Substitutions in a nanobody designed against a Nocardia protein

The target is a phage integrase SAM-like domain-containing protein from Nocardia: MAGLIDRVGIDEALKVVETEQEAEFGTVLLVEWLTKYVNSLTGVQDDGRRKYLAYIRNDIIPFFGERAPLDAVTQDTDAAWIVYLQQDKGNAPKTISDKHAILSAMLRAAVEQRPVPLLPYNPCAGMRLPRHDWA

The starting binder is a nanobody, numbered sequentially along its chain: QVQLQESGGGLVQAGGSLRLSCAASGITISGGILAWYRQTPGKQRERIAIITPSGGTEYVDSVKGRFTISRDDAKNTMYLQMNSLIPEDTAVYYCNLRVLVSGRLEEFWGRGTQVTVSS

Folding the sequences together gives this model.
Amino acid sequence: MAGLIDRVGIDEALKVVETEQEAEFGTVLLVEWLTKYVNSLTGVQDDGRRKYLAYIRNDIIPFFGERAPLDAVTQDTDAAWIVYLQQDKGNAPKTISDKHAILSAMLRAAVEQRPVPLLPYNPCAGMRLPRHDWA
Amino acid sequence: QVQLQESGGGLVQAGGSLRLSCAASGITISGGILAWYRQTPGKQRERIAIITPSGGTEYVDSVKGRFTISRDDAKNTMYLQMNSLIPEDTAVYYCNLRVLVSGRLEEFWGRGTQVTVSS
């Protein structure tokens, strides 16, 4: 039976397979995962859930983009997001820490998905955050 | 040496369009926050548009719907498409890059390009 290889050649078929495998981590939208994660939390009161959804809507998505894939969050873009919160949104260090902690937790949950993780590692892990005495 | 170089400014009649470019050299814009600022004499420099590493954008109200910021990381260049220009848009326009270099936040500015909108 003729398949992809018969139509495009072996080299090109291998490139297509590699592209699809790499995009597998990027095919889930960041906003979809974050929203699903927040809505699935069982130990959170309604006002805490509303706060986390507001972080997604007002702080995460404006920076990363509404159509950003999950893997758009990297160590570099996470660091740039922290700068954005501090310098462009004027957030205090405690507020930045709170927002970053929930993003990190949501991405850790993506790493921990089974049978197949949604991310290979948590890009937010170990990120250095601004302290109150920075100014 | 890191340089940001604006181009595309000039004189244009009201209602016209211009496209500004900001080409970076000596540093990649990938992973950085890019912005356009403008300044008229005697006023503070105003940030009018920002684009994040992932392509998220924000604009001040005075340019929303008329200006579009974009980036092409492969060409190491940022753009500002300015449509429906009015005389109040007359200013020097600066590009700005904020990016982590070796764990430190670095900020770079272009020299500016003049945009003059005649009535």

All structures and binding outcomes described here are computational predictions, not measurements.

The first trial makes the substitution Thr52Met in the binder's CDR2, which the calculations indicate disfavors complex formation. Thr52 hydrogen-bonds to the backbone of target Phe63 and packs against that residue. The variant has no reliable pose, but one plausible cause is that methionine lacks a side-chain hydrogen-bond donor. The starting sequence remains the working design.

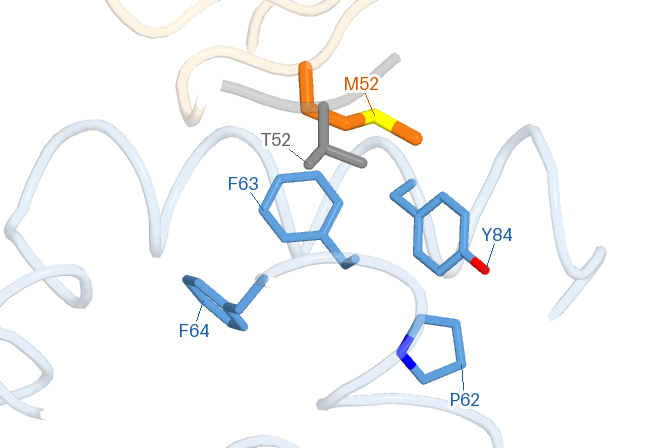
Thr52Met near target Pro62, Phe63, Phe64 and Tyr84, with the old side chain gray, the new one orange and target residues blue. Only one of the repeated predictions is pictured each time, with dashes for its possible hydrogen bonds; a bond that most other predictions lack is treated as absent in the text.

Pairing Ile33Met in CDR1 with Glu58Leu in CDR2 gives a worse predicted binder. Ile33 lies against target Phe63, Val83 and Tyr84, while Glu58 packs against Tyr84 and hydrogen-bonds to it. Leucine cannot make that bond, and flexible methionine may fill the hydrophobic patch less snugly. The variant cannot be placed with confidence, the two effects cannot be separated, and neither substitution is kept.

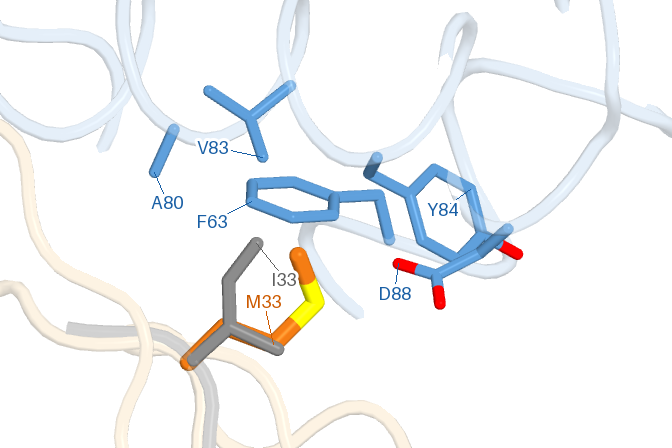
Ile33Met, overlaid on the earlier pose, with target Phe63, Ala80, Val83, Tyr84 and Asp88.

Val99Ile, in CDR3, is expected to strengthen binding. Neither valine nor isoleucine touches the target consistently, so the contacts do not explain the gain. The extra methyl group might help settle the loop beside binder Arg98, which does reach the target. Ile99 enters the working design.

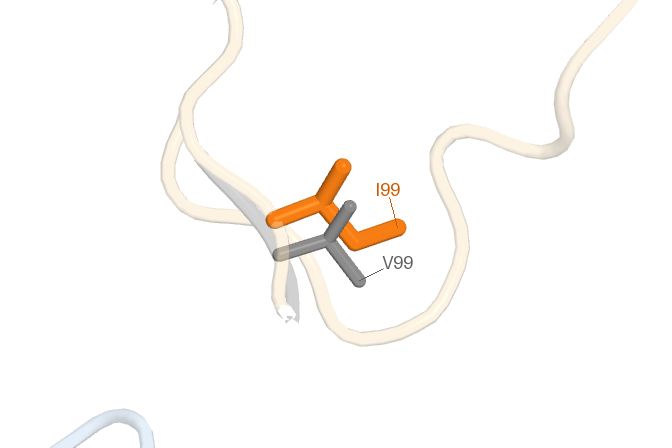
Val99Ile, with no target residue close enough to be drawn.

Relative to the working design, the CDR3 variant Leu105Ile is predicted to bind worse. Both side chains pack against target Val83. Isoleucine also reaches target Trp134, and binder Ile33 picks up target Ala80, yet these additions bring no benefit. Branching next to the backbone may suit this position poorly, although the contacts show no clear cause. Leu105 stays.

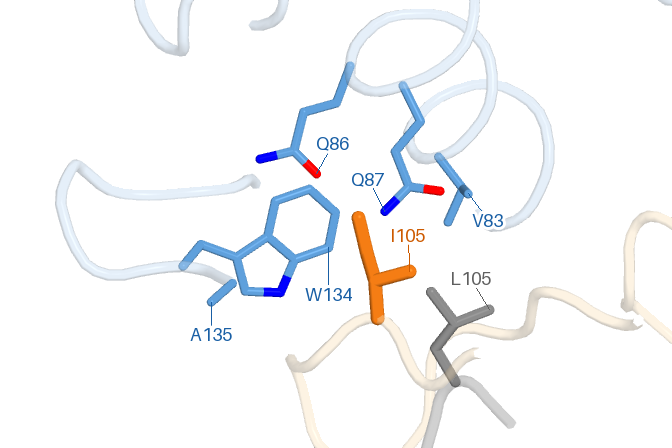
Leu105Ile with target Val83, Gln86, Gln87, Trp134 and Ala135.

With Gly31Phe and Ile33Ser together in CDR1, predicted binding worsens sharply. Gly31 only grazes target Ala80, whereas Ile33 covers target Phe63, Val83 and Tyr84. Serine would strip away much of that nonpolar cover, and phenylalanine could crowd the helix carrying Ala80. Either might explain why no dependable pose emerges, and both are discarded.

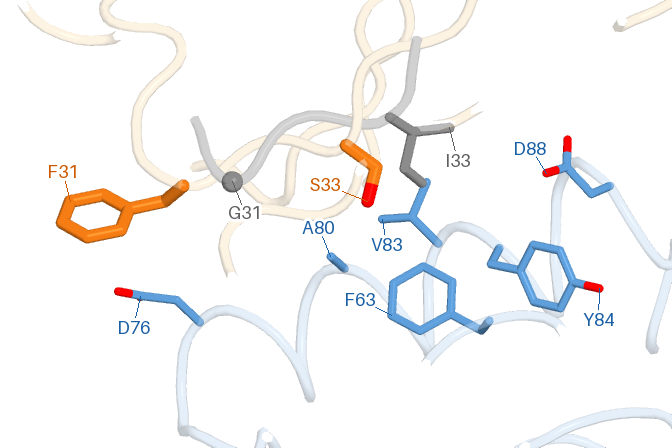
Gly31Phe and Ile33Ser with target Phe63, Asp76, Ala80, Val83, Tyr84 and Asp88.

The calculations indicate that Gly56Phe, in CDR2, strongly disfavors the complex. Gly56 makes only glancing contact with target Pro62 and Phe63, and the variant has no well-defined placement. A light contact does not guarantee spare room: glycine may let the loop approach closely or adopt a turn that other residues resist. The glycine is retained.

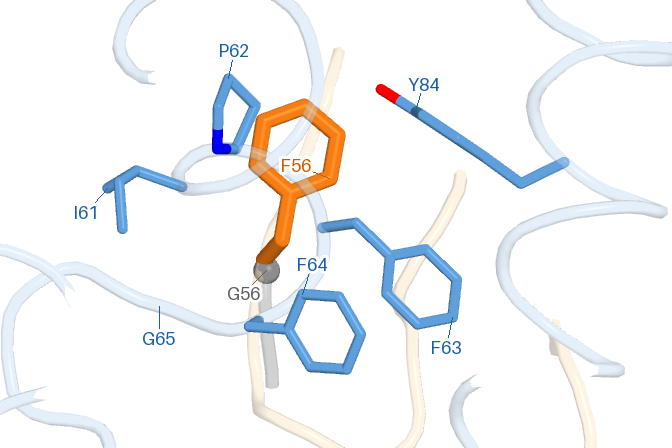
Gly56Phe, overlaid on the earlier pose, with target Ile61 through Gly65 and Tyr84.

Gly56Leu yields a much worse binder in the model. Replacing the glycine beside target Pro62 and Phe63 again leaves the pose unresolved. Leucine is smaller and more flexible than phenylalanine, which suggests that the difficulty extends beyond aromatic rings. The working design is unchanged.

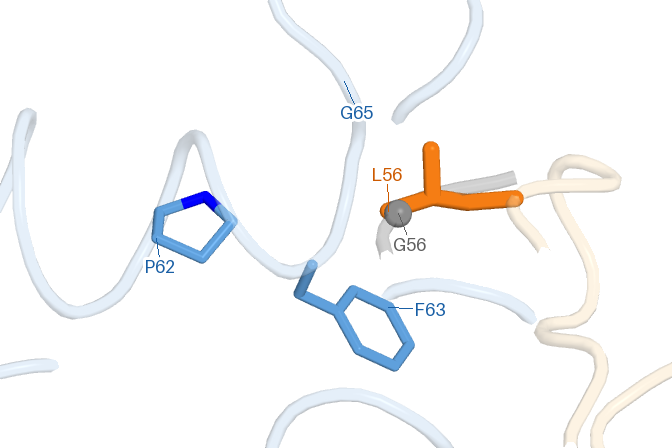
Gly56Leu with target Pro62, Phe63 and Gly65.

Ser54Asp, also in CDR2, is expected to weaken binding greatly. Ser54 rests against target Phe64, and with aspartate no trustworthy complex is obtained. Burying a carboxylate beside an aromatic ring would mean shedding water without gaining a charged partner, a likely source of the penalty. The substitution is dropped.

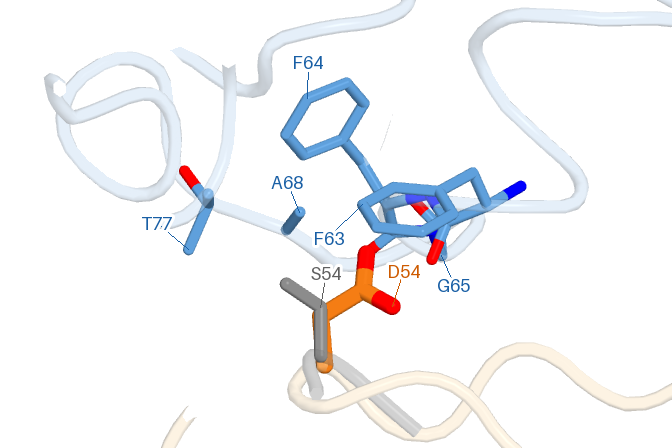
Ser54Asp, overlaid on the earlier pose, with target Phe63, Phe64, Gly65, Ala68 and Thr77.

Against the working design, the CDR2 pair Thr52Asp and Gly56Val is predicted to bind far worse. Thr52 hydrogen-bonds to the backbone of target Phe63, with Gly56 close by, and the variant's position on the target is uncertain. Charged aspartate cannot donate a hydrogen bond to a backbone carbonyl, but the earlier results at position 56 suggest that valine alone could be enough. Neither is adopted.

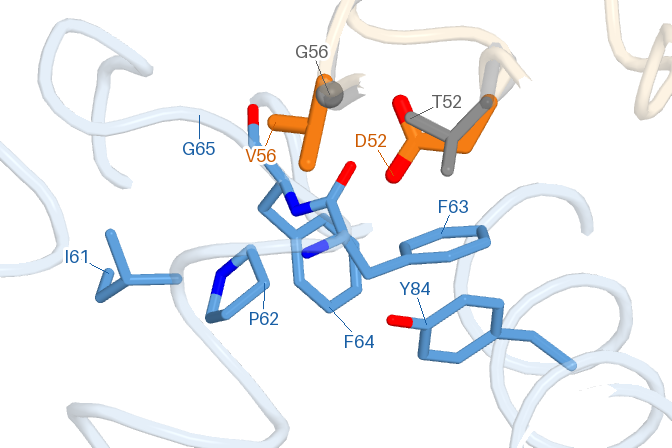
Thr52Asp and Gly56Val, overlaid on the earlier pose, with target Ile61 through Gly65 and Tyr84.

For Arg98Gly in CDR3, the computed verdict is much weaker binding. Arg98 forms a hydrogen bond with target Gln87 and a salt bridge with target Asp88. Glycine can reproduce neither and may also loosen the base of the loop. No credible pose remains, which suggests that the arginine is a polar anchor, and it stays.

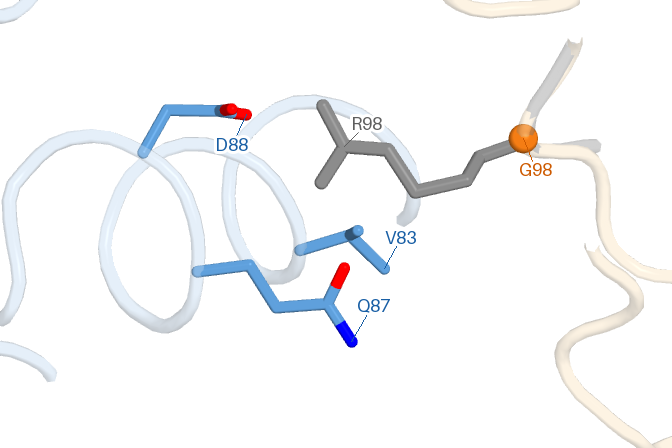
Arg98Gly, overlaid on the earlier pose, with target Val83, Gln87 and Asp88.

According to the calculations, Ser54Val strongly favors complex formation. Where serine packs only against target Phe64, valine engages Phe63, Phe64 and Thr77, and the neighboring binder Pro53 gains contact with target Ala80. A compact nonpolar side chain appears to fill a hydrophobic recess, which would also account for the aspartate result. Val54 joins Ile99 in the working design.

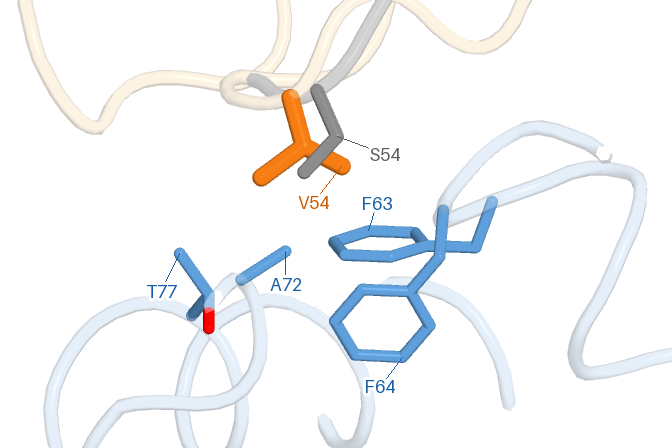
Ser54Val with target Phe63, Phe64, Ala72 and Thr77.

Gly56Tyr produces a far worse predicted binder. In the working design that now carries Val54, the backbone of Gly56 hydrogen-bonds to the backbone of target Phe63. Such a bond requires the two chains to lie close, and tyrosine probably obstructs them or distorts the turn. The variant finds no convincing pose, and Gly56 is kept.

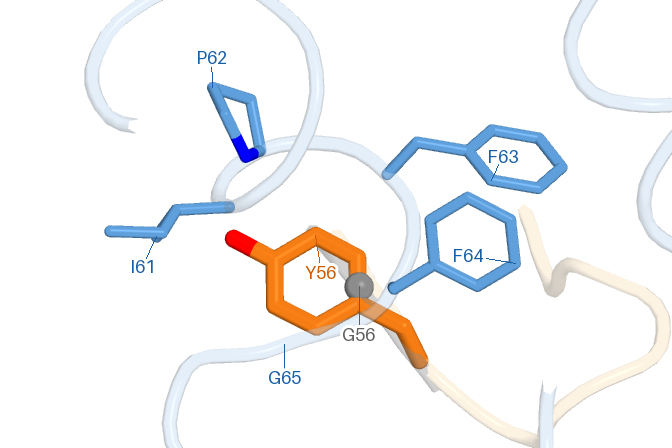
Gly56Tyr with target Ile61, Pro62, Phe63, Phe64 and Gly65.

Pro53Val in CDR2 and Arg98Gln in CDR3 are together expected to weaken binding greatly. Pro53 sits against target Phe63 and Ala80, and its ring restrains the loop in a way valine cannot. Glutamine can hydrogen-bond, but it lacks the charge for Arg98's salt bridge to target Asp88. The pose is indeterminate, the loss cannot be assigned to either substitution, and both are set aside.

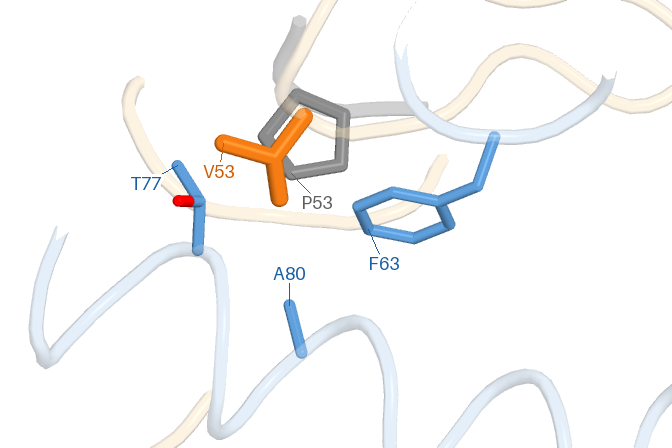
Pro53Val, overlaid on the earlier pose, with target Phe63, Thr77 and Ala80.

Compared with the working design, the CDR3 variant with Leu100Phe and Leu105Val is predicted to bind worse. Leu100 packs against target Ala79 and Val83, but phenylalanine keeps only Ala79. Valine at 105 still meets target Val83, and binder Ile33 gains target Ala80. The flat ring may fit the helix less well, or valine may share isoleucine's drawback of branching near the backbone. Both leucines remain.

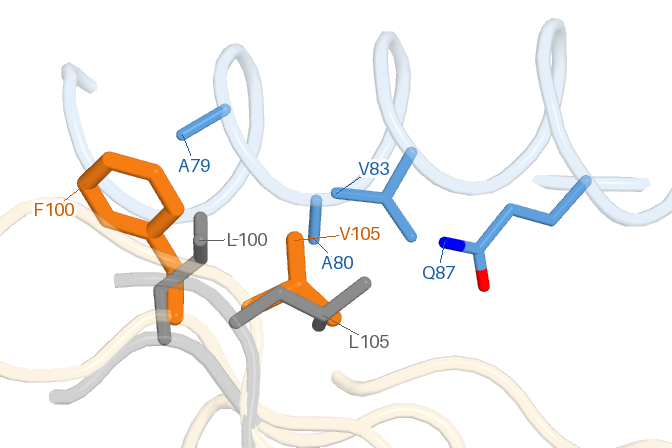
Leu100Phe and Leu105Val with target Ala79, Ala80, Val83 and Gln87.

With Val54Ile, modelled binding deteriorates sharply. Val54 nestles among target Phe63, Phe64 and Thr77, whereas the isoleucine variant cannot be positioned reliably. The two differ by a single carbon, so the recess seems to have a strict size limit as well as a preference for nonpolar groups. Val54 is retained.

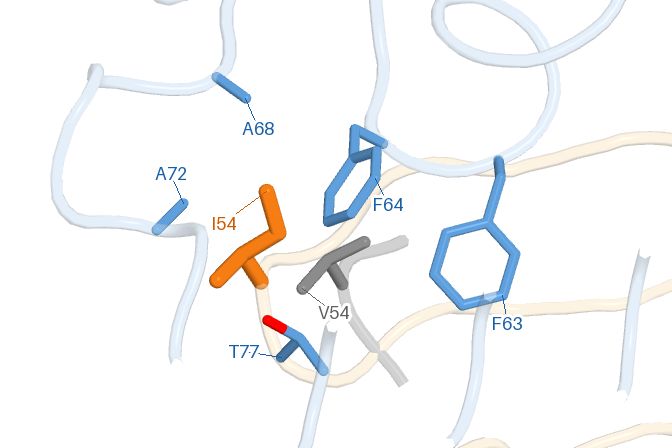
Val54Ile with target Phe63, Phe64, Ala68, Ala72 and Thr77.

The calculations indicate that Thr52Lys in CDR2, combined with Leu105Ser in CDR3, favors complex formation. Lys52 preserves threonine's packing and backbone hydrogen bond with target Phe63, suggesting that a donor matters more here than length. Ser105 keeps contact with target Val83, adds Gln87 and hydrogen-bonds to Gln86, so a small polar residue seems to suit this glutamine-lined edge.

The pose also shifts. Binder Ser30 gains a hydrogen bond to target Asp76, Pro53 reaches target Thr77, and Leu100 reaches target Ile82. Meanwhile, the binder's framework Arg47 loses its packing and salt bridge with target Asp88, and its Ile50 leaves target Tyr84. Neither substitution can be credited alone, and both are carried forward.

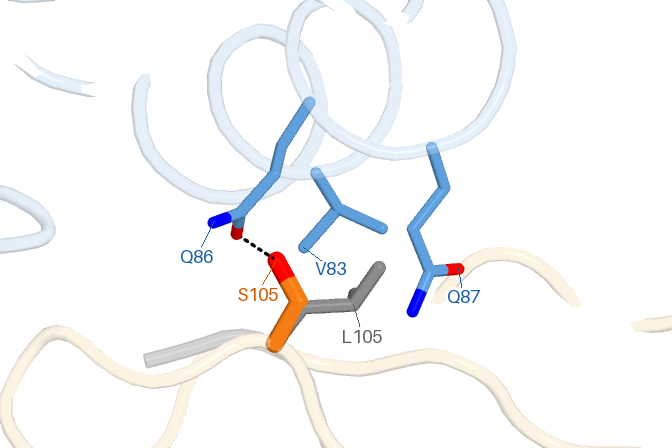
Leu105Ser, with the old binder overlaid on the new pose, beside target Val83, Gln86 and Gln87.

The best design overall carries Thr52Lys, Ser54Val, Val99Ile and Leu105Ser. It has a confidently modelled interface and is predicted to bind far better than the starting nanobody.

Its sequence is: QVQLQESGGGLVQAGGSLRLSCAASGITISGGILAWYRQTPGKQRERIAIIKPVGGTEYVDSVKGRFTISRDDAKNTMYLQMNSLIPEDTAVYYCNLRILVSGRSEEFWGRGTQVTVSS

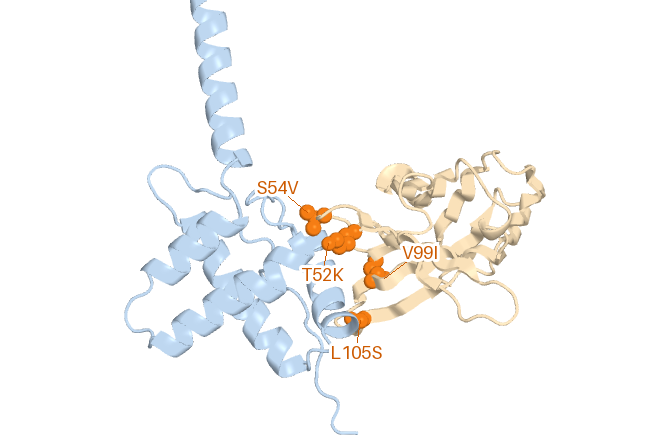
The whole final complex, with the target pale blue, the binder pale orange and side chains that differ from the start shown as orange spheres.

For this target, the predictions favor nonpolar packing over Phe63, Phe64 and the helical face from Thr77 to Tyr84, bordered by polar contacts. On the binder, Ile33, Pro53 and Leu100 cover the helix, while position 54 does best with valine, small and hydrophobic, against the two phenylalanines. Position 52 appears to need a hydrogen-bond donor for the target's Phe63 backbone, and position 56 favors glycine. Positively charged Arg98 secures target Gln87 and Asp88, and Ser30 meets target Asp76. Ser105 suits target Gln86, at least alongside Lys52, and Ile99 helps without steady contact.

The predictions argue against bulk at binder position 56, aspartate or isoleucine at 54, methionine at 52, isoleucine at 105 and removal of Arg98. Replacements at 31, 33, 53, 58 and 100 fare poorly too, but only paired substitutions test them, so their individual tolerances remain uncertain.